A protein surface that mixes charged and hydrophobic side chains sets a binder two chemical tasks at once: it has to cover the nonpolar groups, and it has to compensate any charges it takes away from water. The surface here belongs to a putative response regulator receiver (a CheY-like protein) from Rhizobium radiobacter.

Target sequence: MRNERHLPKKILIVEDEWLLASELARHVKGAGYEVVGPVPTTADAAERIDDDPPDAAILDVQLDGETTFSLAADLSVLGIPFFFLTGHTEKDYPQLEGRVILSKPAEVSQVLQTLANLVGDH

The starting design is a 77-residue minibinder with three helices: GIIALRRALRAKFGEAPLVAAMSYLRSRVVINPDGEPEIVLPDPPPSMSDGAREIVRELYRPLLRWLRRRAERRRRR

A model of the two together, with the target as the first chain:
Amino acid sequence: MRNERHLPKKILIVEDEWLLASELARHVKGAGYEVVGPVPTTADAAERIDDDPPDAAILDVQLDGETTFSLAADLSVLGIPFFFLTGHTEKDYPQLEGRVILSKPAEVSQVLQTLANLVGDH
Amino acid sequence: GIIALRRALRAKFGEAPLVAAMSYLRSRVVINPDGEPEIVLPDPPPSMSDGAREIVRELYRPLLRWLRRRAERRRRR
Repeated sequence: MRNERHLPKKILIVEDEWLLASELARHVKGAGYEVVGPVPTTADAAERIDDDPPDAAILDVQLDGETTFSLAADLSVLGIPFFFLTGHTEKDYPQLEGRVILSKPAEVSQVLQTLANLVGDH
Repeated sequence: GIIALRRALRAKFGEAPLVAAMSYLRSRVVINPDGEPEIVLPDPPPSMSDGAREIVRELYRPLLRWLRRRAERRRRR
């Protein structure tokens, strides 16, 4: 049986632009988190959530051919905190109203602070 | 998996019953003395719609399994 040491929080990243996804994953891992994915579609994200439940998620709003709003609703009802990292605003998508949003381009420090607030880390 | 089942139940019963059922189920989650998640299921409130009651019956075992998997993976990593 493993001891009860603190384990790294697991962060799901949903982003279809692979360079951005890879860089984001690298920074998130560098901050001491484990990364689930990154994955480019909501179907892939759903499989990861089922198989490797994350502690939080970072979502782009617009993927190739779909948005992540249905996935965000799923995360909400499962109690998985998340924020959007996107170039869009509430004017573009009313579904963003009341959500936690970071605008692209976002500084790494803003991303990490937002994650820390979501998962209860510093 | 749990997401596919939730989406099917949303399609069958609608968003409002799904939200009510999930809110109820989440409020009933406890951690037992062994550290494992359990869902404590007294009868749902009388105000809950028949659709939401059916969703509670369909979803509670898959949700509990998912919660236990999450807890187990945190211990094993």

All structures and binding effects below come from computation, and none has been measured. Each variant is built on and compared with the parent sequence, meaning the best design so far. Replacements always refer to the binder.

The first variant, R7V/R76K, replaces arginines in binder helices 1 and 3. Neither has assignable contacts, because the starting design has no reliable placement on the target. The change seems to do nothing for predicted binding. The variant cannot be placed reliably either, and the parent sequence stays.

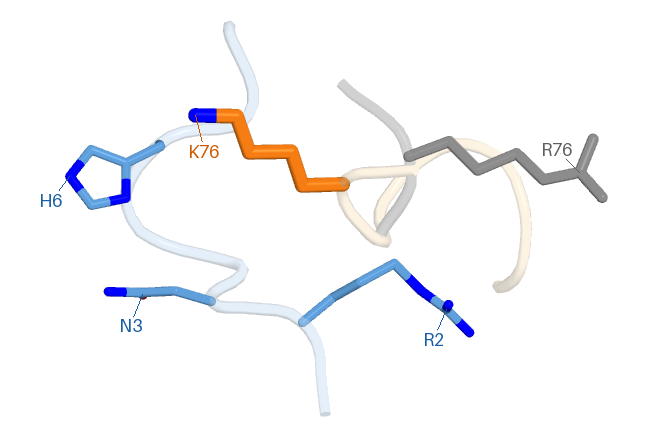
R76K near target Arg2, Asn3 and His6, with the old binder laid onto the new pose, the old side chain gray, the new one orange and target residues blue. The close-ups each come from a single predicted structure, whose polar contacts are dashed; the text follows the consensus of the predictions, so the two can differ.

I2R/R73K puts a charge at Ile2 in helix 1 and shortens Arg73 in helix 3, both without known partners. Applied to the parent sequence, it is predicted to disfavor binding and is dropped. No dependable contacts emerge to explain the loss, although I2R is the more drastic replacement chemically.

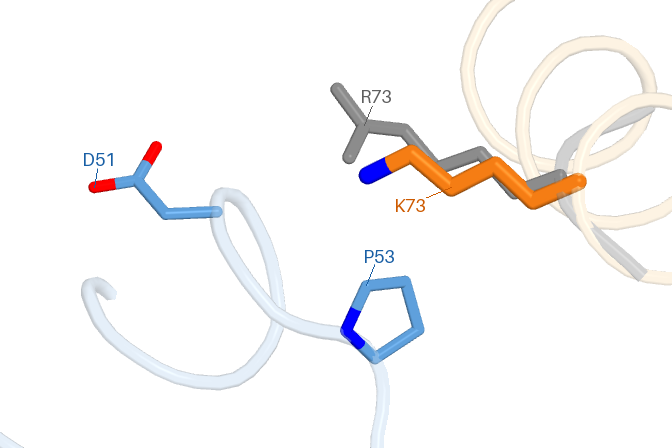
R73K near target Asp51 and Pro53, with the old binder laid onto the new pose.

R26Q/R74N turns arginines in helices 2 and 3, whose contacts are also undefined, into neutral amides. Against the target, this form is modelled to perform on a par with the parent sequence. Shedding these positive charges leaves the docking unresolved.

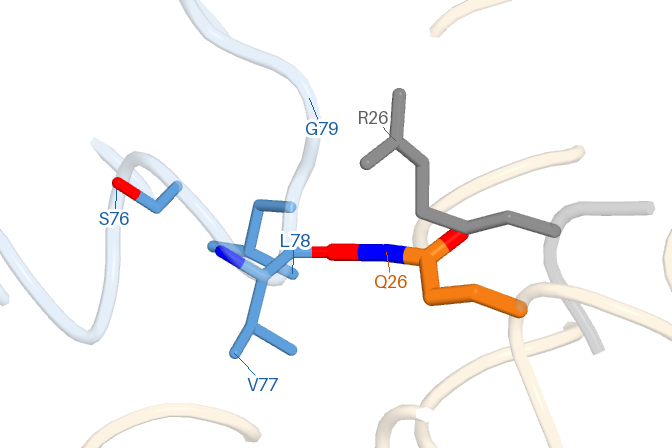
R26Q with target Ser76, Val77, Leu78 and Gly79.

W66M/R73I exchanges an aromatic ring for a flexible thioether and an arginine for a branched hydrocarbon, both in helix 3. For this variant, predicted affinity stays level. With no trustworthy pose before or after, that says little about what either residue could do in a formed interface.

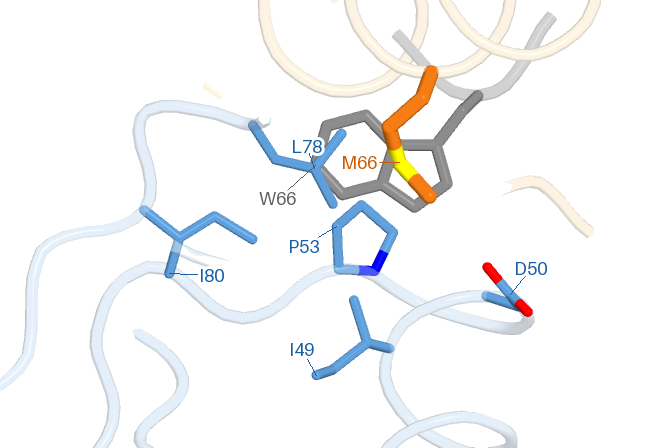
W66M with target Ile49, Asp50, Pro53, Leu78 and Ile80.

I3L/R70V swaps Ile3 in helix 1 for its isomer and makes Arg70 in helix 3 small and nonpolar. The change appears to have no effect on computed binding, and the binder's position remains uncertain.

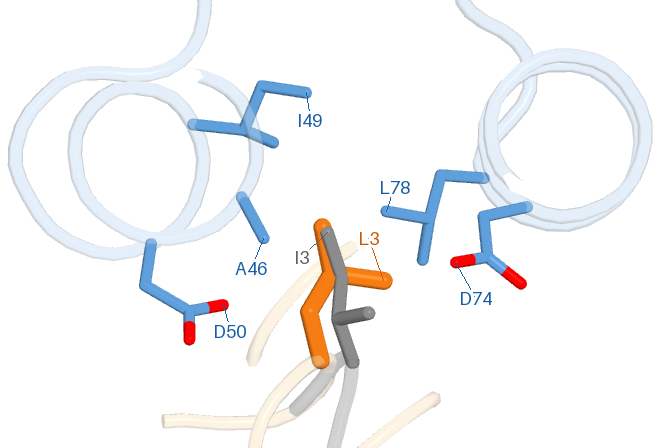
I3L with target Ala46, Ile49, Asp50, Asp74 and Leu78.

I2V/R75K is a conservative pair, keeping a hydrophobe in helix 1 and a cation in helix 3. Applied to the parent sequence, it is binding-neutral in the prediction. There is still no defined interface to inspect.

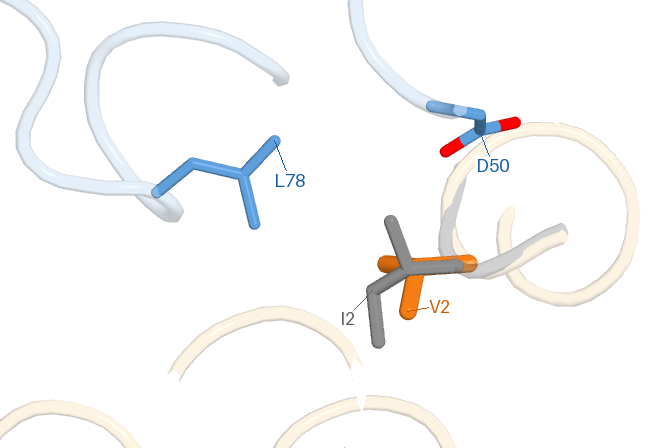
I2V with target Asp50 and Leu78.

R7Y/R69N gives up arginines for a phenol in helix 1 and a short amide in helix 3. This form is expected to bind about as well as the parent sequence. Neither new side chain can be assigned a partner.

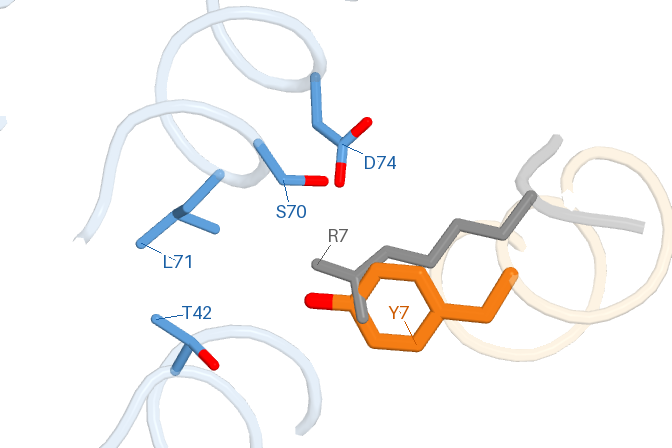
R7Y with target Thr42, Ser70, Leu71 and Asp74.

R73H/R77H puts mostly neutral histidines in helix 3 and at the binder's C-terminus. Computed affinity holds level, and the pose is again unsettled.

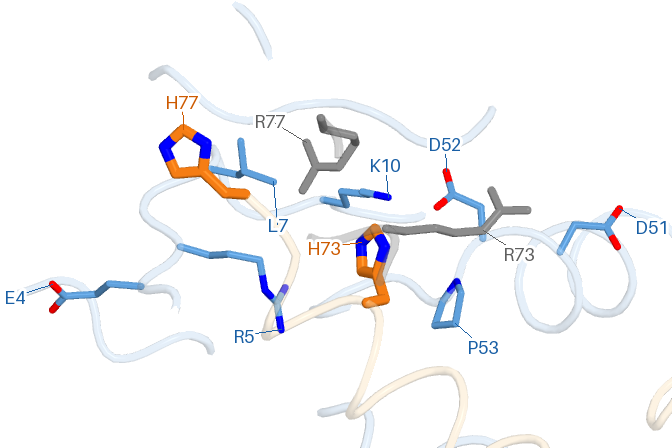
R73H/R77H with target Glu4, Arg5, Leu7, Lys10, Asp51, Asp52 and Pro53.

R70K/R73L keeps one positive charge in helix 3 and trades another for an aliphatic side chain. The change seems to make no difference to modelled binding. It yields no credible contacts to interpret.

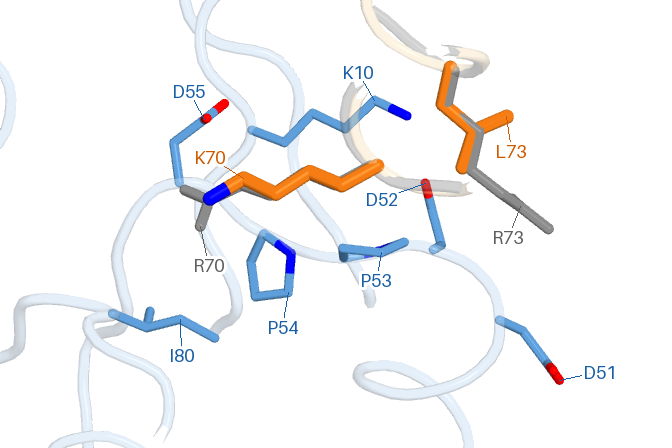
R70K/R73L with target Lys10, Asp51, Asp52, Pro53 and Asp55.

G1N/R77K alters the binder's first and last residues, both outside the helices. Applied to the parent sequence, it is predicted to be neutral, with the binding geometry still in doubt.

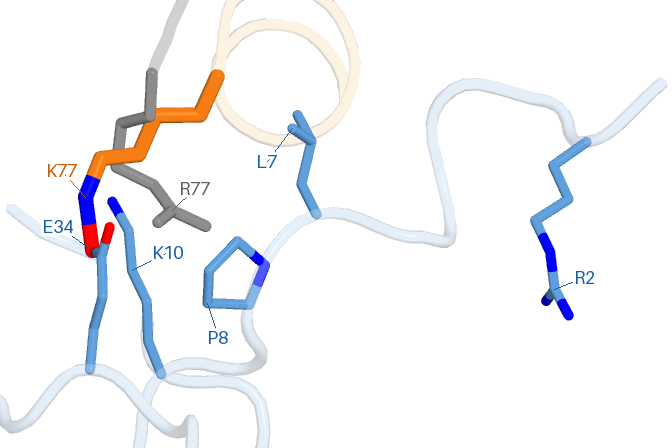
R77K with target Arg2, Leu7, Pro8, Lys10 and Glu34.

R73F/R77K combines that same terminal lysine with an aromatic ring in place of Arg73. In the model, this form roughly matches the parent sequence and finds no convincing pose. The starting design therefore remains the parent sequence.

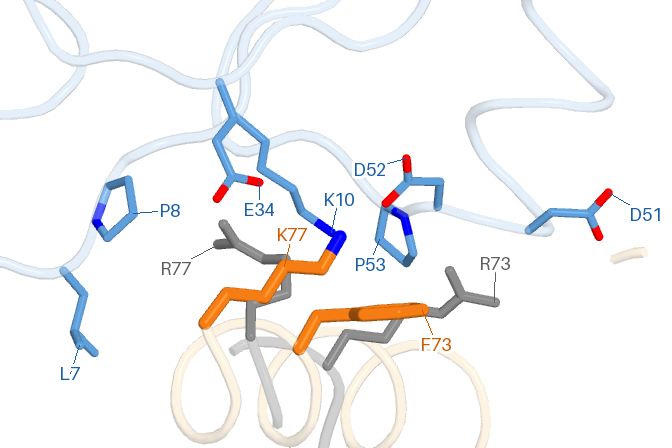
R73F/R77K with target Leu7, Pro8, Lys10, Glu34, Asp51, Asp52 and Pro53.

R6I/R74E makes Arg6 in helix 1 hydrophobic and reverses the charge of Arg74 in helix 3, neither of which has assignable contacts. For this variant, predicted affinity rises sharply, and it becomes the parent sequence. The binder now has a defined pose, with its Ile6 resting against target Val77 and Leu78. A branched hydrocarbon plausibly suits that nonpolar stretch of helix, where an arginine would have to give up water without compensation. Binder Glu74 lies near target Asp55, a like-charge pairing that does not explain a gain. It might instead steady the arginine-rich helix 3, but the two replacements arrive together, so neither can take the credit alone.

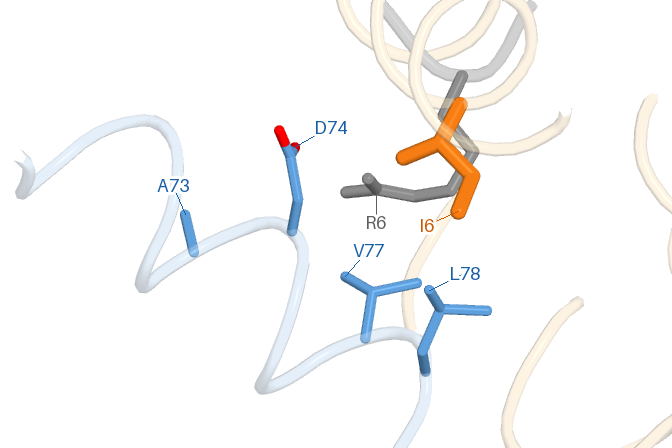
R6I with target Ala73, Asp74, Val77 and Leu78.

R10Q/L63M replaces Arg10 in helix 1, which forms a salt bridge with target Asp74, and Leu63 in helix 3, which only grazes target Leu78. The change seems to hurt predicted binding and is not kept. Neither Gln10 nor Met63 holds a consistent contact with the target, although binder Met22 now leans on target Leu78. The lost salt bridge is a likely cause, since neutral glutamine cannot balance a carboxylate, but an effect of Met63 cannot be excluded.

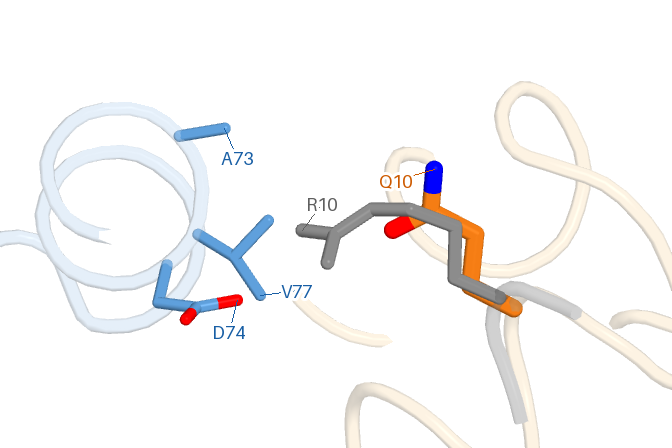
R10Q with target Ala73, Asp74 and Val77.

R26S/W66M replaces Arg26 in helix 2, which lies against target Leu78, and Trp66 in helix 3. The tryptophan sits among target Ile49, Asp50, Pro53, Leu78 and Ile80, and hydrogen bonds to the Ile49 backbone. Applied to the parent sequence, the pair strongly disfavors modelled binding and is discarded.

Ser26 makes no lasting contact, and Met66 retains only target Pro53 and Leu78. Elsewhere, binder Arg70 leaves Pro53, binder Ile3 meets target Asp50, and binder Arg69 and Arg73 hydrogen bond to the target backbone at Asp51 and Pro53, respectively. Those additions apparently fail to compensate. Methionine has neither the broad face nor the NH donor of an indole, which probably matters, though the shortened residue 26 may share the blame. The earlier W66M variant was presumably neutral because its parent sequence had no settled interface to lose.

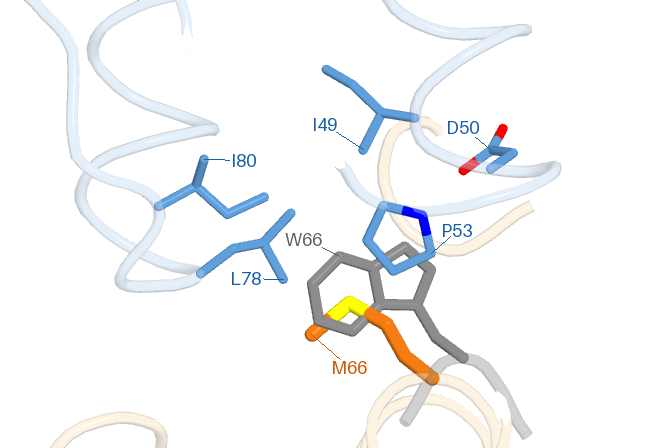
W66M with target Ile49, Asp50, Pro53, Leu78 and Ile80.

I2D/E15R replaces Ile2, which touches target Leu78 and makes a backbone hydrogen bond to target Asp50, and Glu15 in helix 2, which just brushes target Val77. Against the target, this form is predicted to perform far worse than the parent sequence, which is retained. The defined pose disappears, so there are no new contacts to read. An aspartate here would plausibly be repelled by Asp50 and cover Leu78 poorly. That fits the earlier loss with arginine at position 2 and the tolerance of valine, but each of these variants carries a second replacement, and Arg15 may contribute here.

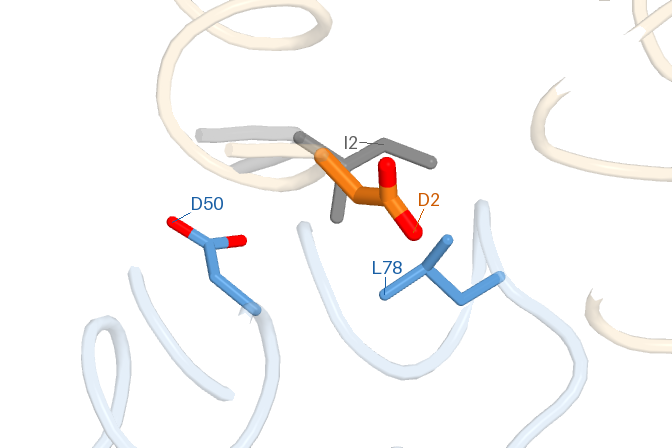
I2D with target Asp50 and Leu78.

S23A/R73L replaces Ser23 in helix 2, which has no persistent target contact, and Arg73, which forms a salt bridge with target Asp55 but also presses against the like-charged target Lys10. For this variant, predicted affinity rises, and both replacements are carried forward.

Ala23 still makes no regular contact, and Leu73 only skims target Lys10, Asp51, Asp52 and Pro53. Nearby, binder Arg77 gains packing against target Leu7 and a hydrogen bond to the Pro8 backbone. Binder Arg69 moves its hydrogen bond from the backbone of target Asp50 to that of Asp51 and loses touch with Pro53. Relief of the repulsion from Lys10, along with these adjustments, may outweigh the lost salt bridge, while alanine may stabilize helix 2. The two effects cannot be separated. Earlier variants with uncharged residues at position 73, leucine included, were neutral, so any benefit there probably depends on an established pose.

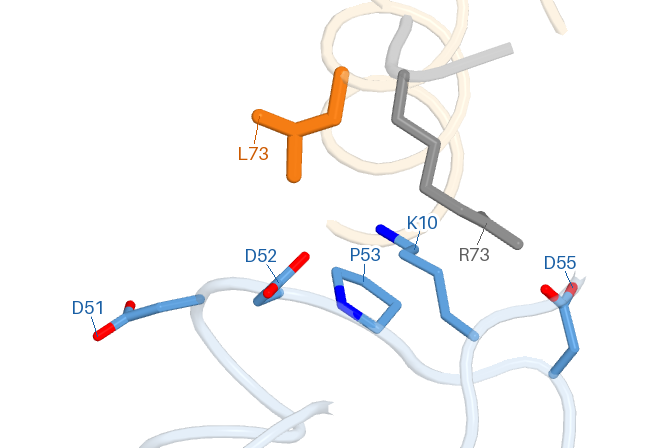
R73L with target Lys10, Asp51, Asp52, Pro53 and Asp55.

The best design overall is R6I/S23A/R73L/R74E, which has a confidently modelled interface and is predicted to bind far better than the start: GIIALIRALRAKFGEAPLVAAMAYLRSRVVINPDGEPEIVLPDPPPSMSDGAREIVRELYRPLLRWLRRRAELERRR

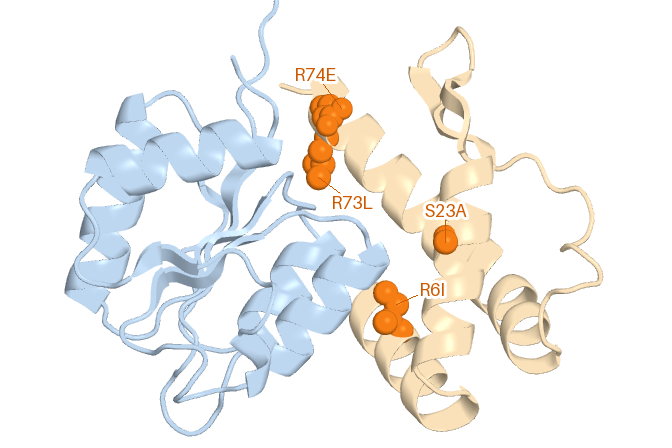
The final complex, with the target pale blue, the binder pale orange and side chains that differ from the start as orange spheres.

For this target, the predictions favor a nonpolar cover over Val77 and Leu78, supplied by binder Ile2, Ile6, Leu18 and Met22, with the long side chain of Arg26 alongside. Binder Ile3 extends that cover to target Ala46 and Ile49. At binder position 66 they favor tryptophan, a large ring that can pack against target Pro53, Leu78 and Ile80 while donating a hydrogen bond to the Ile49 backbone.

Around that core, the models favor arginine where it has a partner: binder Arg7 and Arg10 with target Asp74, binder Arg77 with target Glu34, and binder Arg69 with the target backbone at Asp51. Position 73, next to target Lys10, appears to do well uncharged. Bearing in mind that every replacement was tested in a pair, the predictions argue against charge at binder positions 2 and 6, against neutralizing Arg10, and against shrinking the side chains at 26 and 66.